A valine on one strand of adenylosuccinate synthase from Methylobacteriaceae offers a binder a small hydrophobic foothold, with a leucine, an arginine and a glycine-containing loop nearby. Here a nanobody aimed at that site changes one substitution at a time, and each candidate is compared with the running best. Every structure and binding effect is a computer prediction, not a measurement.

Target sequence: MKTHAIPLFLALSLATGHVLAHGEAPQAVHGGLVQEAQEMWLELVVKGTEVTVYVLDEARKPVPASQIVGTATVLVGGKSYKVDLSPTGANSVQGTLPVAATSQIVATVSLKIGGKAATARFTNKA

Starting nanobody: QVQLQESGGGLVQAGGSLRLTCALSERILSFSSLGWFRQPPGKEREFVASLLPDFDYTHYTDSVKGRFTISRDNAENTLYLQMNSLKTEDTAVYYCAASRKLTRDAPEEYDYWGQGTQVTVSS

Residues are numbered sequentially along each chain, without an antibody numbering scheme. The nanobody's CDR2 loop covers that valine, V106, and reaches the target's R121, while CDR3 lies along the target from L75 to S80.

## Candidate 1: P53Q

P53, in the nanobody's CDR2, makes no lasting contact with the target. With glutamine there, predicted affinity is lower. Q53 makes none either, but the nanobody's Y57 and R104 lose their hydrogen bonds to target Q104, even as its L102 gains packing against target S80 and V106. Proline's rigid ring may help by shaping the loop.

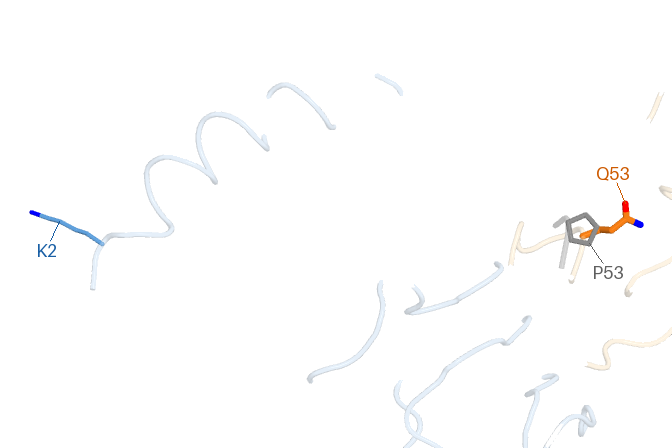
P53Q, with the old side chain in gray, the new one in orange and target K2 in blue. In every panel, a dashed line is a polar contact in that particular model; some don't hold up in repeat predictions, and the text doesn't count them.

## Candidate 2: E109D

In CDR3, E109 rests against target K79. Shortening it to aspartate leaves predicted affinity essentially unchanged, so the starting design remains the running best. D109 only grazes K79, and the nanobody's R104 loses its hydrogen bond to target Q104, suggesting that neither contact is decisive.

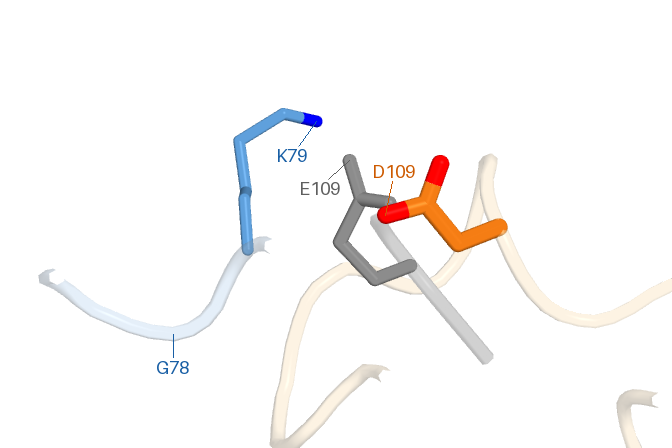
E109D, shown with target G78 and K79.

## Candidate 3: D105T

Threonine replaces D105, a CDR3 residue that just brushes target G77 and G78. The candidate is predicted to bind far more weakly, and no reliable bound arrangement emerges. Such light contacts do not explain the loss; the aspartate may instead support its own loop.

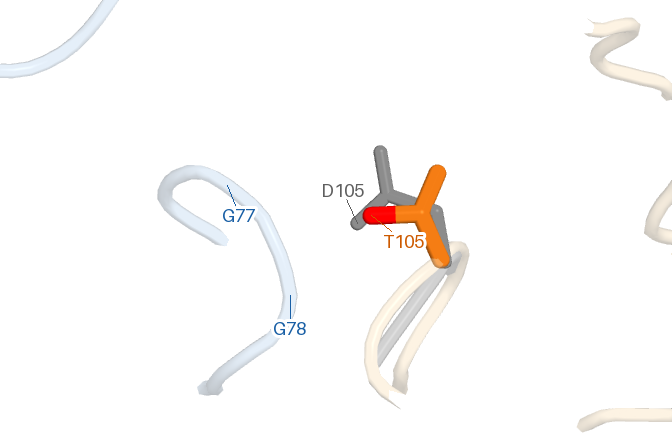
D105T laid onto the earlier design's pose, with target G77 and G78.

## Candidate 4: L52M

L52 in CDR2 sits against target V106, and methionine offers a longer, unbranched hydrophobic chain. Predicted affinity is much lower. M52 meets target L75 instead, while the nanobody's Y57 picks up contact with target K125. Leucine's shape seems to matter beyond its hydrophobicity.

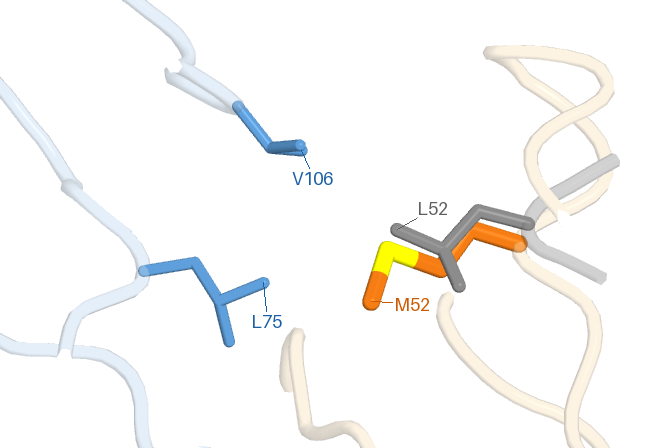
L52M, shown with target L75 and V106.

## Candidate 5: F55W

F55 in CDR2 spreads across target V106, A107, R121, F122 and T123. With tryptophan in its place, the nanobody is predicted to bind more tightly, and this becomes the running best.

W55 keeps the packing against V106, A107 and R121, gives up F122 and T123, and adds a hydrogen bond to the backbone of A107. Unlike phenylalanine, tryptophan has a ring NH that can donate such a bond. Combining a broad aromatic face with that polar anchor plausibly accounts for the gain, though the nanobody's L102 also gains packing against target L75, S80 and V106.

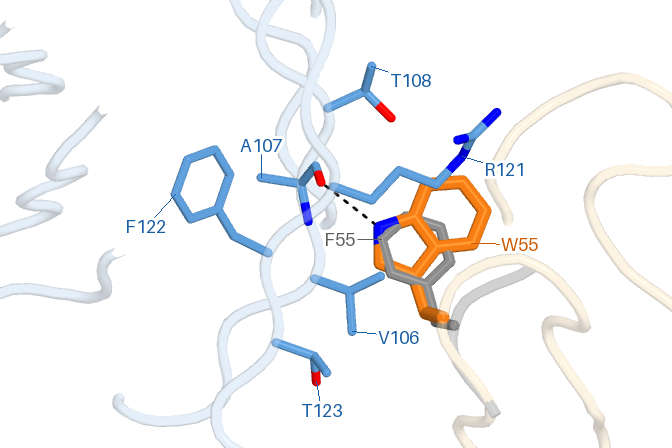
F55W, shown with target V106, A107, T108, R121, F122 and T123.

## Candidate 6: D105N

In the running best, the nanobody's D105 skims target G78. Asparagine preserves its approximate shape but removes the charge. Predicted affinity is far lower, and the nanobody cannot be placed with confidence. Together with the threonine result, this points to a role for the carboxylate itself.

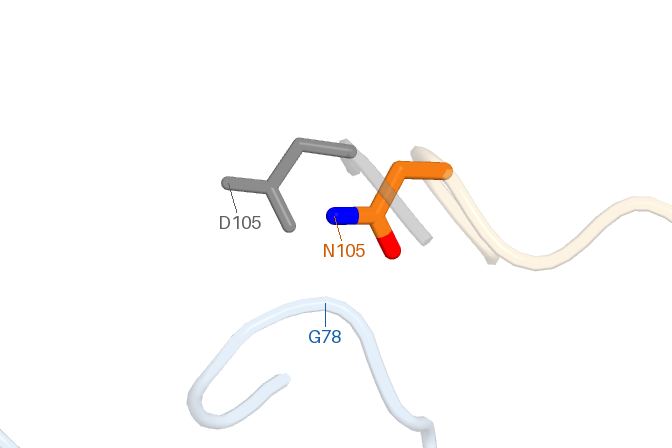
D105N, shown with target G78.

## Candidate 7: T103S

T103 in CDR3 hydrogen-bonds to the backbone of target G78. Serine keeps the hydroxyl and drops a methyl group. This version is predicted to bind much more weakly, with no dependable model of the complex. Threonine's branching may hold the hydroxyl and the surrounding loop in position.

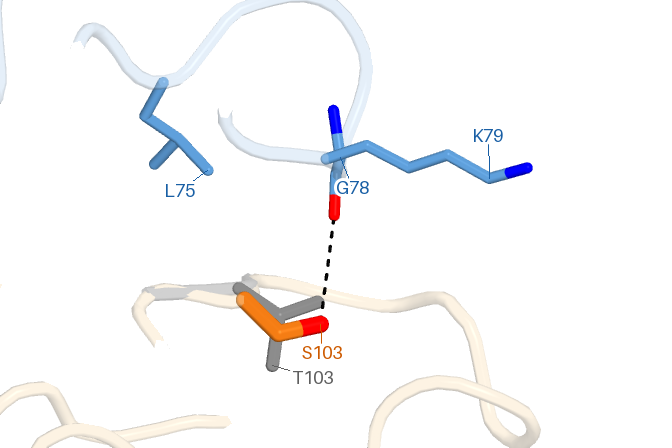
T103S, shown with target L75, G78 and K79.

## Candidate 8: L52P

The nanobody's L52, now only in light contact with target L75 and V106, becomes proline. The result is a far lower predicted affinity and an uncertain binding geometry. Proline may distort CDR2; since methionine also fares poorly, leucine probably provides a particular fit that supports the loop.

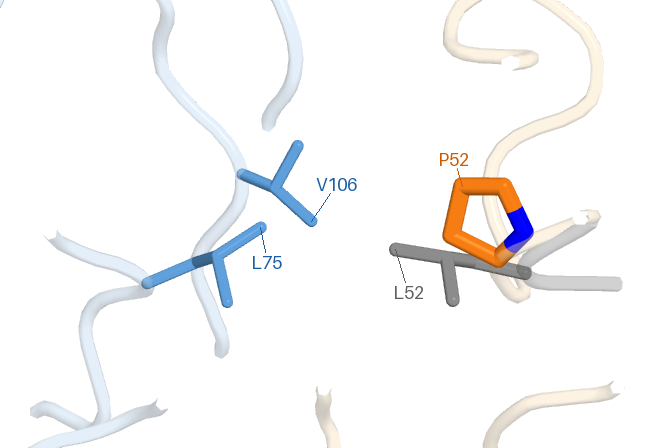
L52P laid onto the earlier design's pose, with target L75 and V106.

## Candidate 9: L102P

L102 in CDR3 nestles against target L75, S80 and V106, and its backbone hydrogen-bonds with S80. With proline here, binding is predicted to be far weaker, and no convincing complex forms. Proline lacks both a backbone NH and leucine's reach, so it likely disrupts hydrogen bonding and packing together.

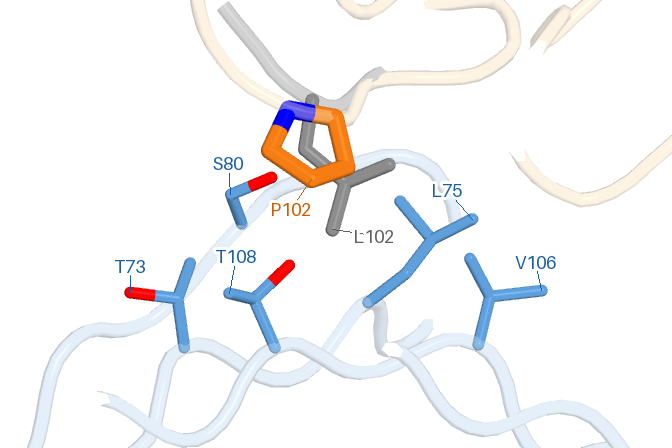
L102P, shown with target T73, L75, S80, V106 and T108.

## Candidate 10: W55D

Aspartate replaces the nanobody's W55, which covers target V106, A107 and R121 and bonds to the A107 backbone. Predicted affinity is much lower, and the bound position is unresolved. Although aspartate could in principle pair with R121, this patch appears to favor the broad ring of phenylalanine or tryptophan.

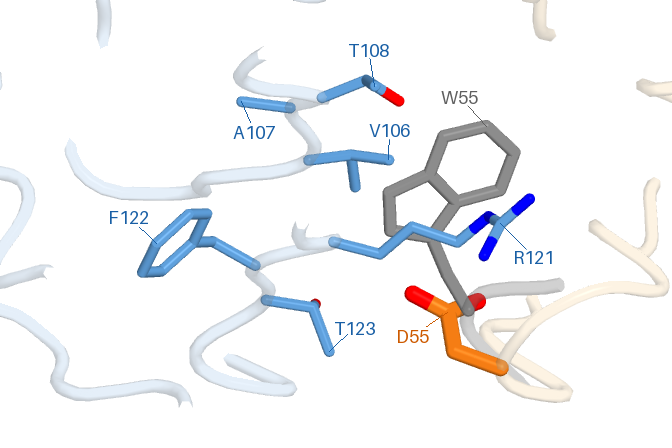
W55D laid onto the earlier design's pose, with target V106, A107, T108, R121, F122 and T123.

## Candidate 11: A106P

A106 in the nanobody's CDR3 makes only glancing contact with target G78. With proline here, predicted affinity is higher, and A106P joins F55W in the running best. P106 settles against G78. Glycine has no side chain to obstruct the ring's approach, and proline may also steady CDR3 in its bound shape.

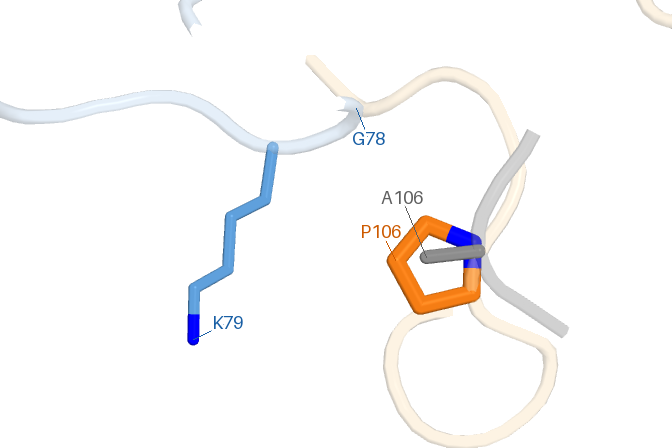
A106P, shown with target G78 and K79.

## Candidate 12: R104H

R104 in CDR3 lies against target L75 and G78 and shares a backbone hydrogen bond with G78. The histidine version is predicted to bind far more weakly. H104 retains those contacts, and the nanobody's P106 gains packing against target K79, but its D105 loses a backbone hydrogen bond to G78. A shifted loop could contribute, although the contacts hardly explain so large a drop.

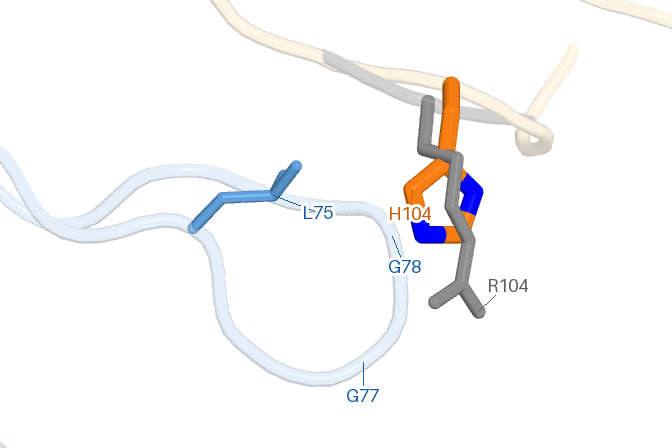
R104H, shown with target L75, G77 and G78.

## Candidate 13: P106S

Serine replaces the nanobody's P106, which presses against target G78. Predicted affinity is lower, so proline stays. S106 only brushes target G78 and K79. Like alanine, serine presumably lacks the close fit and backbone restraint of the ring.

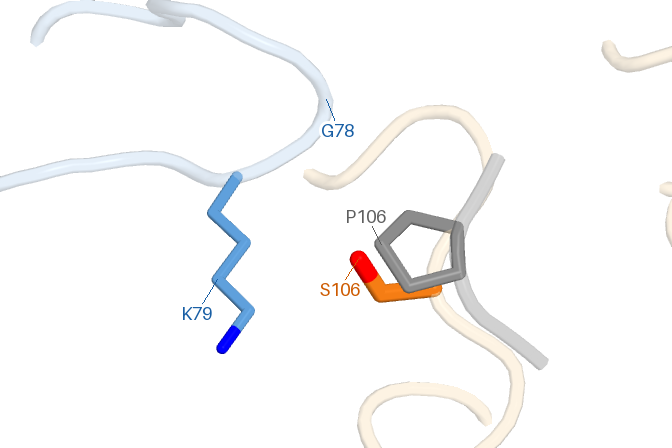
P106S, shown with target G78 and K79.

## Candidate 14: D105W

The nanobody's D105, whose backbone now hydrogen-bonds to that of target G78, becomes tryptophan. This candidate is predicted to bind much more weakly and yields no trustworthy pose. Bulk may play a part, but the threonine, asparagine and tryptophan substitutions all remove the negative charge, the simplest shared explanation.

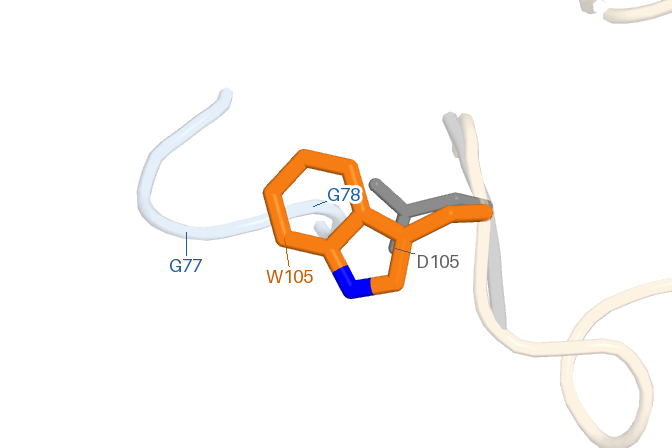
D105W laid onto the earlier design's pose, with target G77 and G78.

## Candidate 15: D54W

D54 in CDR2 leans on target R121 and forms a salt bridge with it. Tryptophan leaves predicted affinity about level, and the running best keeps aspartate. W54 still contacts R121 without the salt bridge, so a large ring against arginine may compensate for the lost charge pairing.

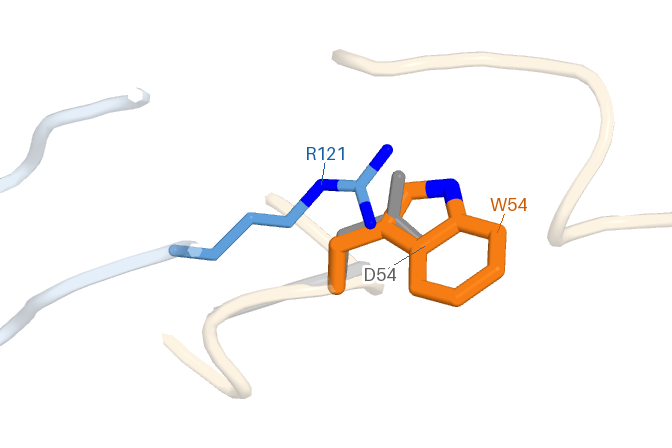
D54W, shown with target R121.

## What the predictions favor

The best design overall carries F55W and A106P. It is predicted to bind far more tightly than the starting nanobody, with moderate confidence in the modelled interface.

Final nanobody: QVQLQESGGGLVQAGGSLRLTCALSERILSFSSLGWFRQPPGKEREFVASLLPDWDYTHYTDSVKGRFTISRDNAENTLYLQMNSLKTEDTAVYYCAASRKLTRDPPEEYDYWGQGTQVTVSS

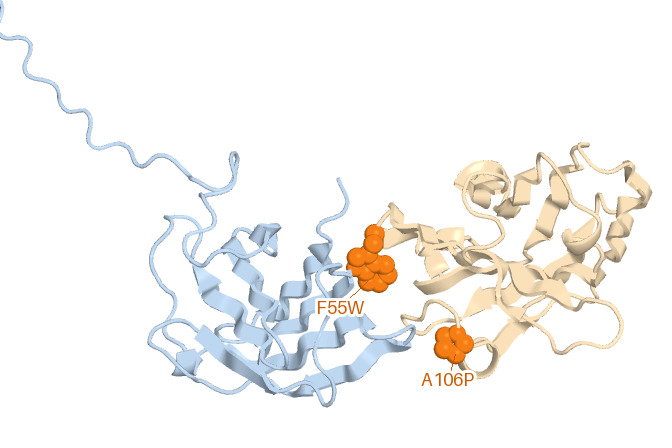
The final complex, with the target in pale blue, the nanobody in pale orange and the side chains from F55W and A106P as orange spheres.

In CDR2, the predictions favor an aromatic residue at position 55 over target V106, A107 and R121, preferably tryptophan, which can also bond to the backbone. Leucine is preferred at 52 and proline at 53, while 54 accepts either aspartate or tryptophan against R121.

In CDR3, they favor a loop that hydrogen-bonds along the target backbone at G78 and S80. It carries hydrophobic leucine at 102, threonine's branched hydroxyl side chain at 103, arginine at 104, acidic aspartate at 105 and rigid proline at 106. Either acidic residue serves at 109.

The changes to avoid are proline at 52 or 102, aspartate at 55, histidine at 104 and loss of the aspartate at 105. Even conservative substitutions deserve caution against this target, since L52M, T103S and D105N each sharply lower predicted affinity.